# Nanobody design against a Lachnospiraceae acyl carrier-related protein

The starting design is a nanobody (VHH) of 122 residues, modeled against a peptide maturation system acyl carrier-related protein from Lachnospiraceae. The target sequence may be just one domain of that protein. All structures here are computed, and every effect on binding is a prediction drawn from them, not a measurement.

Target sequence: MEDNRTSIKKRLDDIFIEKMGYLVNRLTNDQRSKSLLSDSAGMQARDLLKLYMELENEFHIDFNPLVLDGNFDKYDCLLGYIVRKTGEKNVN

Starting design: QVQLQESGGGLVQAGGSLRLSCAVSGSGIRVLATDWYRQAPGKQRELVASLARNISPEYADSVKGRFTITRDNAKNTVYLQMNSLKPEDTAVYYCHAAVLIRGGGPRLADYWGQGTQVTVSS

Computed backbone of the complex, before any changes:
Amino acid sequence: MEDNRTSIKKRLDDIFIEKMGYLVNRLTNDQRSKSLLSDSAGMQARDLLKLYMELENEFHIDFNPLVLDGNFDKYDCLLGYIVRKTGEKNVN
Amino acid sequence: QVQLQESGGGLVQAGGSLRLSCAVSGSGIRVLATDWYRQAPGKQRELVASLARNISPEYADSVKGRFTITRDNAKNTVYLQMNSLKPEDTAVYYCHAAVLIRGGGPRLADYWGQGTQVTVSS
Repeated sequence: MEDNRTSIKKRLDDIFIEKMGYLVNRLTNDQRSKSLLSDSAGMQARDLLKLYMELENEFHIDFNPLVLDGNFDKYDCLLGYIVRKTGEKNVN
Repeated sequence: QVQLQESGGGLVQAGGSLRLSCAVSGSGIRVLATDWYRQAPGKQRELVASLARNISPEYADSVKGRFTITRDNAKNTVYLQMNSLKPEDTAVYYCHAAVLIRGGGPRLADYWGQGTQVTVSS
């Protein structure tokens, strides 16, 4: 659903910018596929923790599977996960 | 109110160096990015260097390896170190800031400096 993905992307980016002070829209495509904790993307572990608290408040989904999968620190994986999990809620 | 103060421009010989400064001030603000643009006479304004918080800097191809953008977090000031200057670097250099303003809900806003002239003689 392109509508749903676009809306979720905006909500996700707004959290990064407004809650985290992180201009996620300045990341390159390469940086979005790689770790946000990398030197080039520059997030700290504590910032990622706060990000997840904000995401749980916004989307009301369980992020533990994404964390256990080891993809918790990649923007593209995060967006894809949220899109998939909110789509499952809408079906149910 | 957000204010940008640029300094450091001037006249320099080709091969020389200059360091530009951009200080951002205001209450209730968080500076998320500071960028440098330049505009030569008769040309469109172009991005020279970009520095967003936490993210590695980016540069125009024409200045890579010669210009370096850095930040002093304590002073809310960004510097553009310009080395190996060429006559084609002659332009008015503008500071731009992307600023998160608090109060009534966070807002991202763009601010521009007045510009500082850089002239590189051959």

Numbering runs sequentially along each chain and follows no antibody scheme.

The nanobody sits over the target's stretch from E18 to L27 and a nearby loop containing S40 and G42. In CDR1, binder L32 rests on target G21 and L23, and binder D35 forms a salt bridge with target R26. In CDR2, S50 hydrogen-bonds to that same arginine, A52 lies against target L23, and I55 covers target Y22 and L27. Binder N54 touches target Y22 and G42 and hydrogen-bonds to the G42 backbone, while binder S56 pairs backbone to backbone with target S40. From CDR3, P106 meets target E18 and L108 meets target L23.

Each mutant is built on the running best, initially the starting design, and compared with it.

## 1. L100Y

Computationally, the binder carrying L100Y binds far less favorably than the running best. Binder L100, in CDR3, only grazes the target's helical residues I17 and E18. With tyrosine there, the complex has no reliable modeled arrangement. The larger, stiffer ring may not fit, but so light an original contact does little to explain a loss this large.

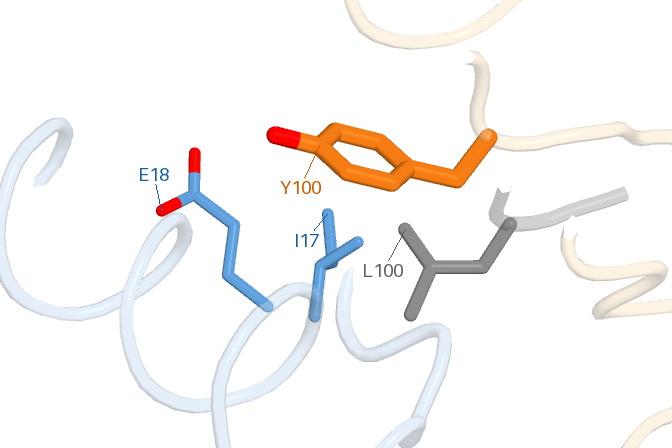
L100Y beside target I17 and E18, with the old side chain in gray, the new one in orange and the target's residues in blue. These views use one predicted model apiece and draw its polar contacts as dashes; only those that persist from model to model count as bonds in the text.

## 2. E58R

Incorporating E58R is predicted to boost affinity. The glutamate at binder position 58, in CDR2, merely brushes target T28, whereas arginine hydrogen-bonds to the backbone of target R26. Arginine is long and ends in hydrogen-bond donors, so it can reach a backbone carbonyl that glutamate cannot donate to. This probably accounts for the gain, and R58 is carried forward.

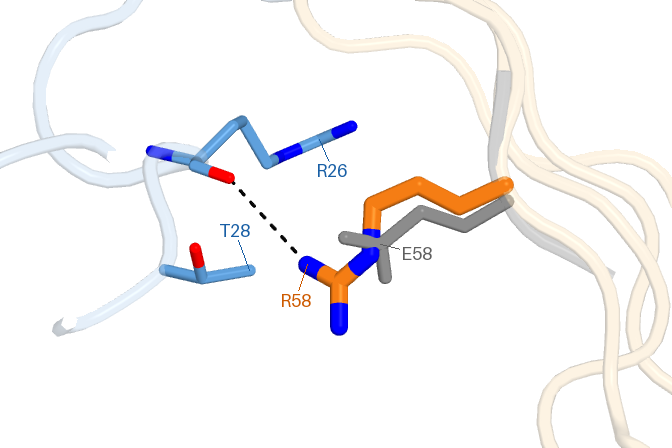
E58R with target R26 and T28.

## 3. S50E

With the running best as the baseline, S50E raises predicted affinity for the target. In CDR2, serine's hydrogen bond to target R26 becomes a salt bridge, placing E50 alongside binder D35 as a partner for that arginine. Binder R58 also settles against target T28. Glutamate's longer polar side chain plausibly suits R26 better, though this comparison cannot separate reach from charge. E50 joins R58 in the running best.

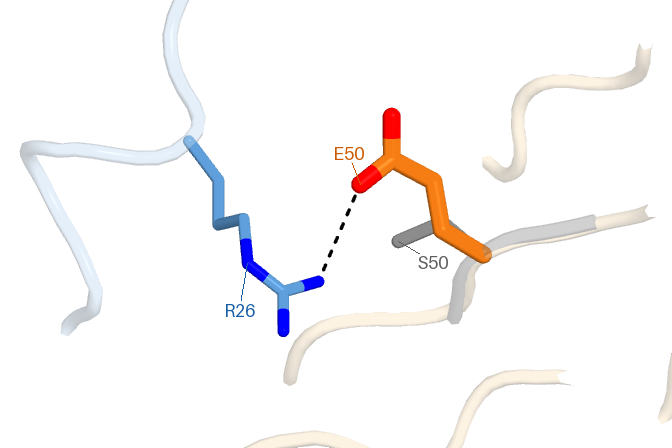
S50E with target R26.

## 4. L32Q/R58K

In comparison to the running best, the binder carrying L32Q/R58K shows a large loss of predicted affinity. Before the change, binder L32 lies on target G21 and L23, and binder R58 bonds to the R26 backbone while leaning on T28. The mutant cannot be placed on the target with confidence. Glutamine brings a polar amide to a nonpolar contact, and lysine keeps arginine's charge but has less reach and fewer donors. Either replacement, or both, could be responsible.

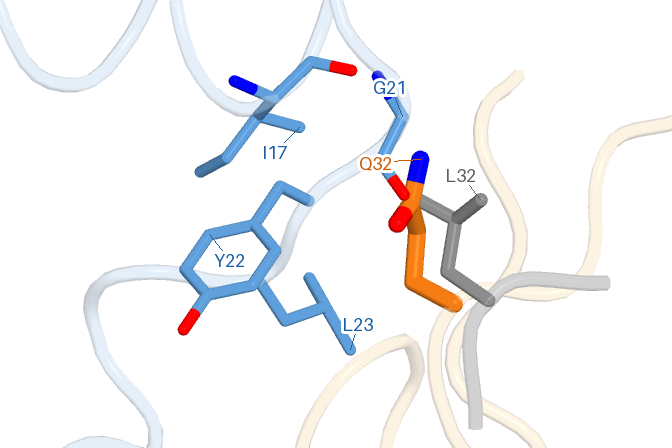
L32Q overlaid on the earlier design's pose, with target I17, G21, Y22 and L23.

## 5. A33I/N54Q

In the A33I/N54Q variant, the bond with the target is predicted to be much weaker than in the running best. Binder A33, in CDR1, sits at the fringe of target L23 and R26, and binder N54, in CDR2, lies against target Y22 and G42. No trustworthy binding mode emerges for the mutant. Isoleucine may crowd a spot where alanine fits, or glutamine's longer chain may misplace the amide. Their effects cannot be told apart.

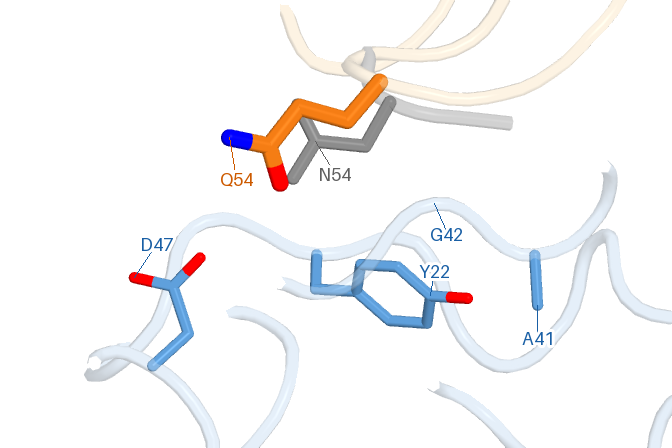
N54Q overlaid on the earlier design's pose, with target Y22, A41, G42 and D47.

## 6. L32I

Predicted affinity for the target after L32I is sharply reduced. Binder L32 fits against the target's loop residues G21 and L23, and with isoleucine the position of the nanobody becomes uncertain. The two side chains are equally large and similarly hydrophobic, but isoleucine branches closer to the backbone. Shape therefore seems to matter here, at least in this version of the binder.

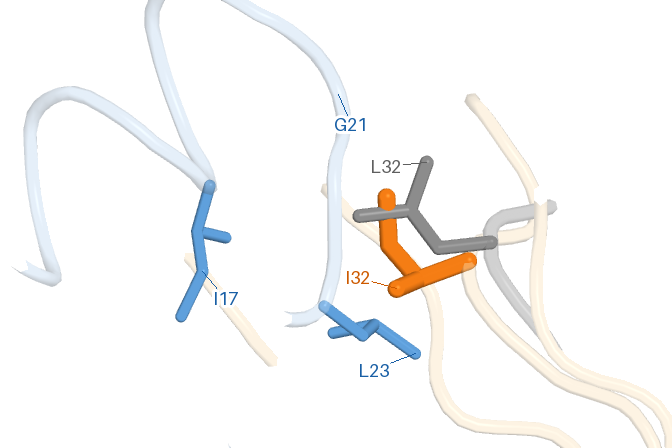
L32I overlaid on the earlier design's pose, with target I17, G21 and L23.

## 7. R30S

Computationally, the binder carrying R30S binds comparably to the running best. Binder R30, in CDR1, only skims target M20 and G21, and serine makes no lasting contact. Removing a long, charged side chain at no apparent cost suggests that this position lies outside the working interface. The running best keeps R30.

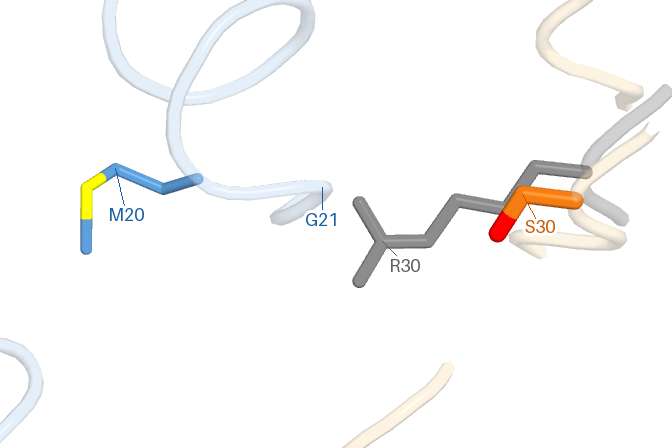
R30S with target M20 and G21.

## 8. A98G/P106V

Incorporating A98G/P106V is expected to reduce affinity greatly. Both replacements are in CDR3, where A98 lightly touches target L23 and R26 and P106 rests on target E18. The mutant has no dependable modeled pose. Gaining a glycine and losing a proline each give a backbone more freedom, so the loop may no longer hold its shape. Neither replacement can be singled out.

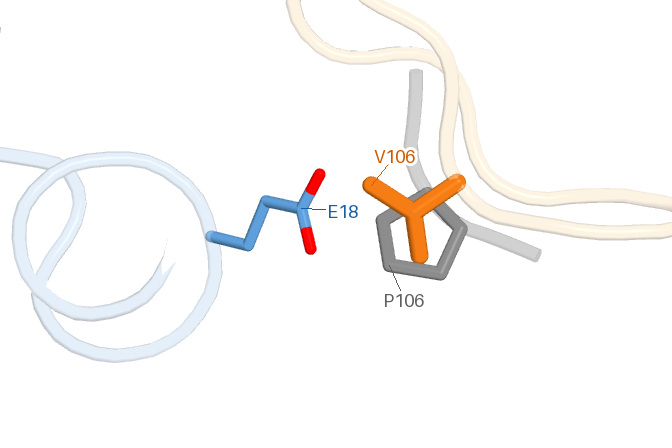
P106V overlaid on the earlier design's pose, with target E18.

## 9. R53Y

With the running best as the baseline, R53Y lowers predicted affinity for the target. In the running best, binder R53 of CDR2 hydrogen-bonds to the backbone of target G21, while tyrosine only brushes G21 and Y22. Other CDR2 contacts loosen too: binder A52 loses its packing on target R26, N54 on target Y22, and R58 on target T28. A new hydrogen bond from binder S56 to the target D39 backbone does not appear to compensate. Arginine may help seat the whole loop.

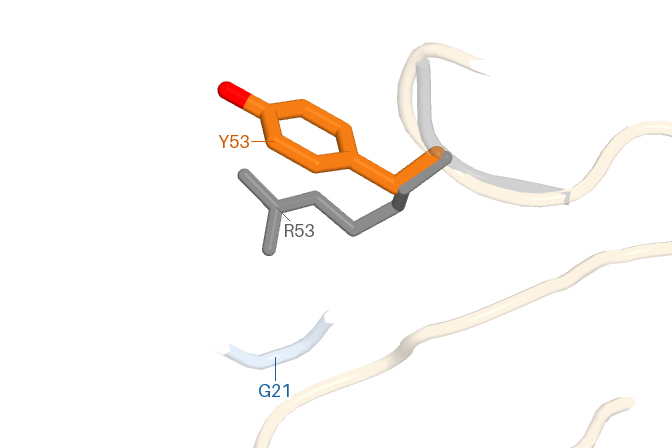
R53Y with target G21.

## 10. A98V

In comparison to the running best, the binder carrying A98V shows a steep drop in predicted affinity. Binder A98, at the base of CDR3, has only marginal contact with target L23 and R26, yet valine leaves the complex without a credible pose. Its extra methyl groups may crowd the space next to those residues or disturb the nanobody itself. The glycine in mutant 8 also fared badly, though it came with a second replacement.

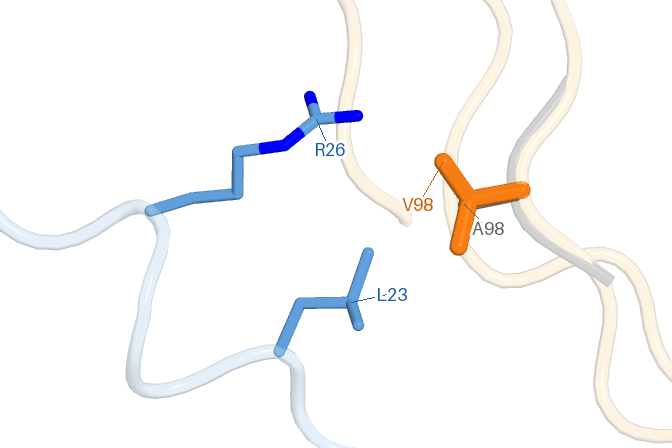
A98V overlaid on the earlier design's pose, with target L23 and R26.

## 11. N54Y/S56A

In the N54Y/S56A variant, the modeled bond with the target is stronger than in the running best. Like asparagine, binder Y54 lies against target Y22 and G42, but it also hydrogen-bonds to the backbone of target M20. Binder A56 preserves the packing and backbone pairing with target S40, which evidently need no serine hydroxyl.

The gain comes even though binder A52 eases off target L23 and R26, and binder R58 off target T28. Tyrosine's broad ring and distant hydroxyl offer a plausible explanation, but this mutant alone cannot apportion the credit. Both replacements are carried forward, along with E50 and R58.

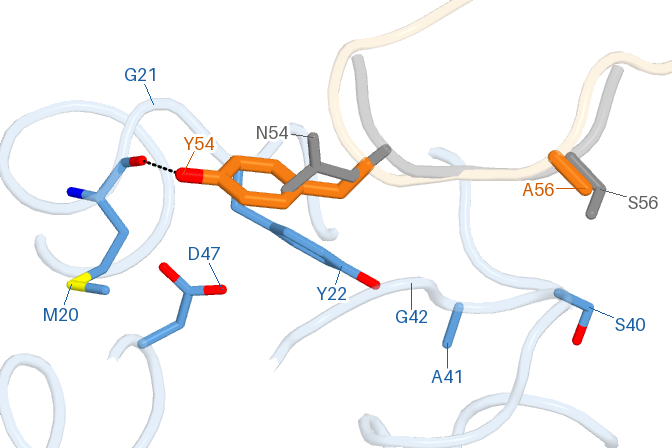
N54Y/S56A with target M20, Y22, S40, G42 and neighboring residues.

## 12. D35L

Predicted affinity for the target after D35L is greatly reduced. Binder D35 forms a salt bridge with target R26, while leucine can only lie against it. Binder Y54 also loses its packing on target G42, and binder L100 loses the packing it has on target E18 in the running best. A nonpolar neighbor cannot satisfy arginine's charge, and the more distant losses suggest that the salt bridge helps position the nanobody.

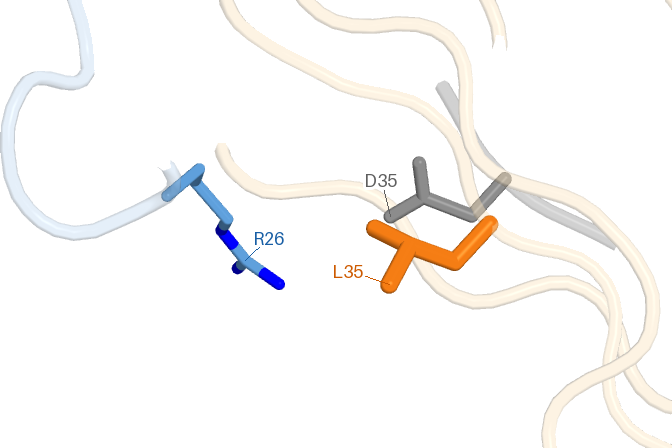
D35L with target R26.

## 13. D35Q/I55F

Computationally, the binder carrying D35Q/I55F binds much less favorably than the running best. Glutamine at binder position 35 gives up the salt bridge to target R26 and finds no stable contact in its place. Binder F55 keeps isoleucine's contacts with target Y22 and L27 and extends to R26, while binder Y54 gains packing on target G21.

However, binder A56 loses both its packing and its backbone pairing with target S40, and binder R58 loses its hydrogen bond to the R26 backbone. The missing charge fits the result for D35L, but the bulkier phenylalanine may also push CDR2 out of place.

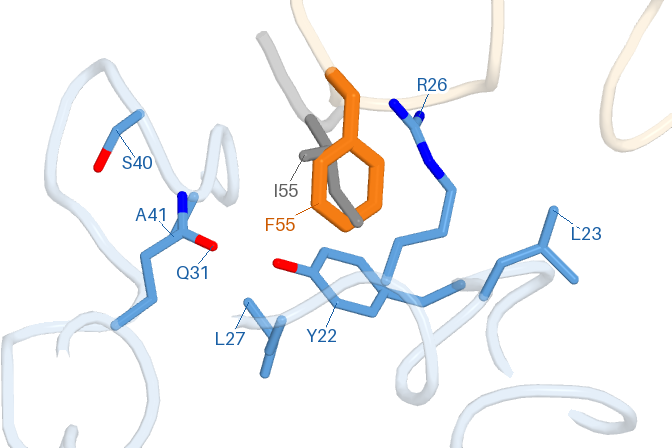
I55F with target Y22, R26, L27, S40 and neighboring residues.

## 14. E50Y/L51Y

Incorporating E50Y/L51Y is predicted to reduce affinity severely. Binder Y50 lies against target R26 where glutamate formed a salt bridge. Position 51 has only a glancing contact with R26, whether it holds leucine or tyrosine. Adjacent aromatic rings may be too bulky for the start of CDR2, and this mutant cannot distinguish that strain from the loss of a polar partner for R26.

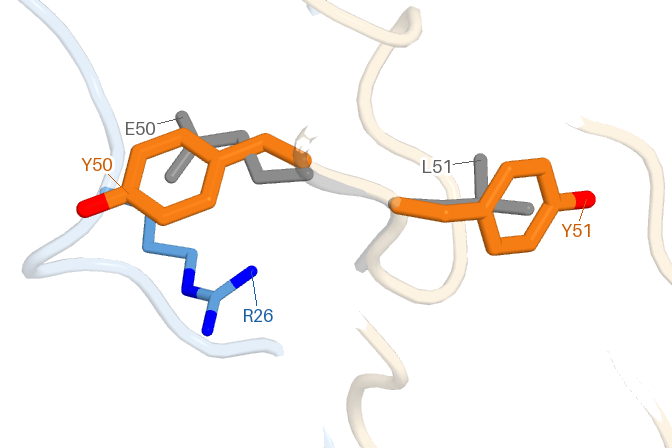
E50Y/L51Y with target R26.

## 15. Y54S/L100Q

With the running best as the baseline, Y54S/L100Q lowers computed affinity for the target. Binder S54 still touches target Y22 and G42 but lacks tyrosine's hydrogen bond to the M20 backbone. In CDR3, Q100 trades leucine's packing on target E18 for hydrogen bonding to the backbone of target I17 and E18. Binder A52 regains its packing on target L23 and R26, while binder L108 comes away from L23. The new contacts do not appear to offset the losses, though the share of each replacement is unclear.

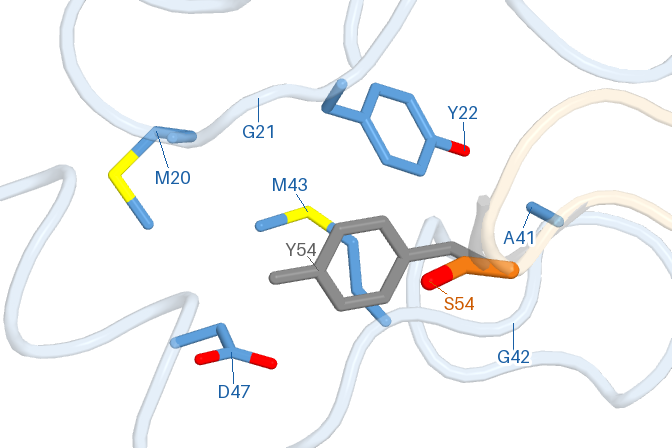
Y54S with target M20, Y22, G42 and neighboring residues.

## 16. L32I/R53L

In comparison to the running best, the binder carrying L32I/R53L shows a loss of predicted affinity. Binder I32 rests on target G21 and L23 as leucine does, so isoleucine can be accommodated here, in contrast to the uncertain pose of mutant 6. Position 53 only grazes target G21 and Y22, before and after. Binder Y54 gains packing on target D47, and binder L100 loses its packing on target E18. These small shifts do not clearly explain the result, although both positions also fared poorly when changed alone.

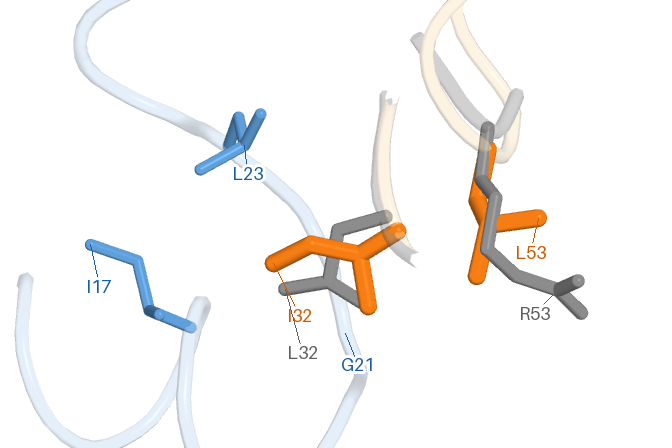
L32I/R53L with target I17, G21 and L23.

## 17. R58Y

In the R58Y variant, the bond with the target is expected to be weaker than in the running best. Binder R58 hydrogen-bonds to the backbone of target R26, whereas tyrosine forms no persistent contact. Its rigid ring probably cannot steer the hydroxyl to where arginine's flexible chain reaches. This agrees with mutant 2, in which the same hydrogen bond accompanies a predicted gain.

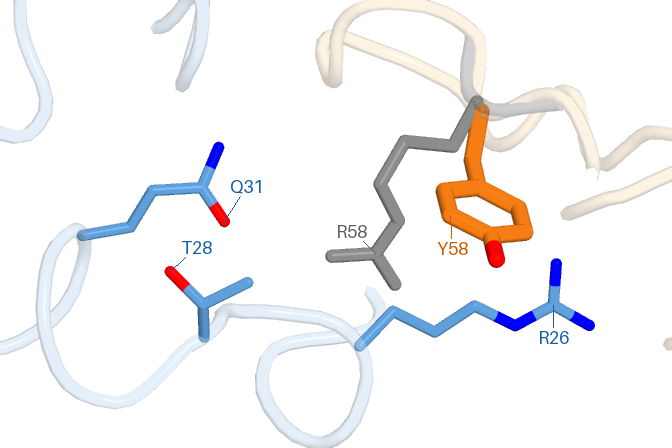
R58Y with target R26, T28 and Q31.

## 18. Y54S

Predicted affinity for the target after Y54S is reduced. Binder S54 remains against target Y22 and G42 but is too short to reach the M20 backbone. Binder R53 picks up a hydrogen bond to the target G21 backbone, apparently without making up the difference. Because A56 is unchanged, this mutant isolates the value of tyrosine over serine and supports a role for Y54 in the gain of mutant 11. It also shows that Y54S produces a predicted loss without L100Q.

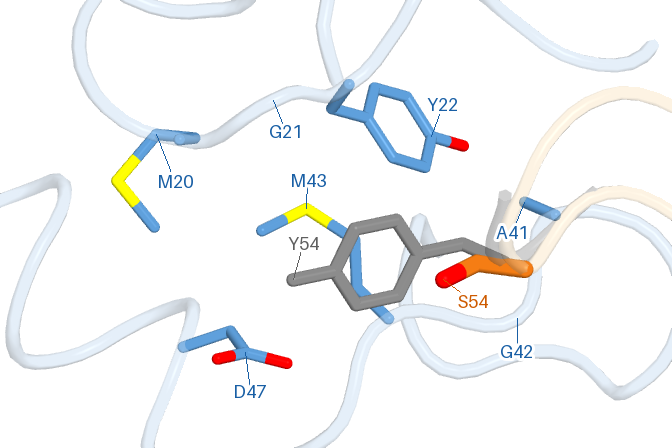
Y54S with target M20, Y22, G42 and neighboring residues.

## 19. R30D/E50Q

Computationally, the binder carrying R30D/E50Q binds about as well as the running best. Binder R30 skirts target K19, M20 and G21, and aspartate makes no sustained contact, much like serine in mutant 7. Binder Q50 gives up the salt bridge and only lightly touches target R26. With D35 still present, a charge at position 50 may be dispensable, unless R30D hides a cost. Neither replacement is carried forward.

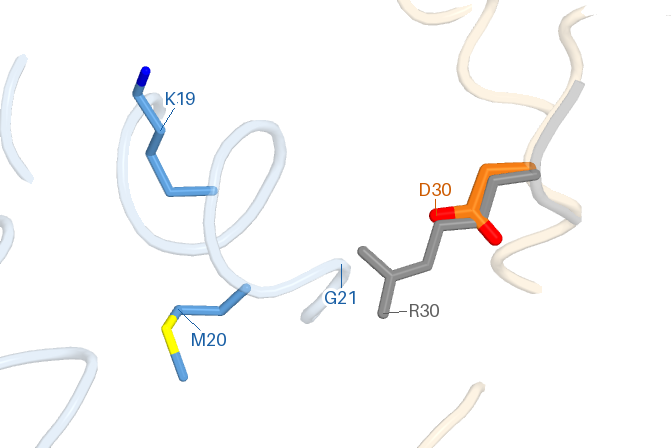
R30D with target K19, M20 and G21.

## The best design

The best design overall is mutant 11, which differs from the start by S50E/N54Y/S56A/E58R, all in CDR2. It is predicted to bind far better than the starting design, and its interface is modeled with confidence.

Final sequence: QVQLQESGGGLVQAGGSLRLSCAVSGSGIRVLATDWYRQAPGKQRELVAELARYIAPRYADSVKGRFTITRDNAKNTVYLQMNSLKPEDTAVYYCHAAVLIRGGGPRLADYWGQGTQVTVSS

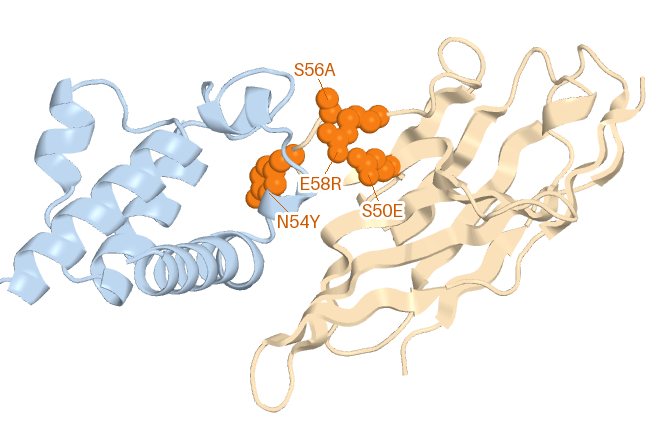
The whole final complex, with the target in pale blue, the binder in pale orange and the side chains that differ from the start as orange spheres.

## What this target wants from a binder

The predictions favor polar partners around target R26. An aspartate at binder position 35 appears central, since both mutants lacking it fare far worse. Glutamate improves on serine at position 50, though glutamine may serve as well. Arginine at position 58 reaches the R26 backbone, which glutamate and tyrosine do not.

Along the target's loops, the models favor tyrosine at binder position 54, lying on Y22 and G42 and bonding to the backbone of helical M20. Isoleucine at 55 covers target Y22 and L27. Position 56 pairs with target S40 through its backbone, which either serine or alanine allows. Leucines at binder positions 32 and 108 cover target L23, while binder L100 and P106 rest on target E18.

The predictions argue against removing the charge at binder position 35, branching near the backbone at 32 or 98, placing tyrosine at 53, 58 or 100, and shrinking 54 to serine. Aromatic rings at 50, 51 and 55 and a more flexible CDR3 are also suspect, though they appear only in paired replacements. Light contact does not guarantee room for change: binder position 30 tolerates serine and aspartate, but A98 and R53 are best left as they are.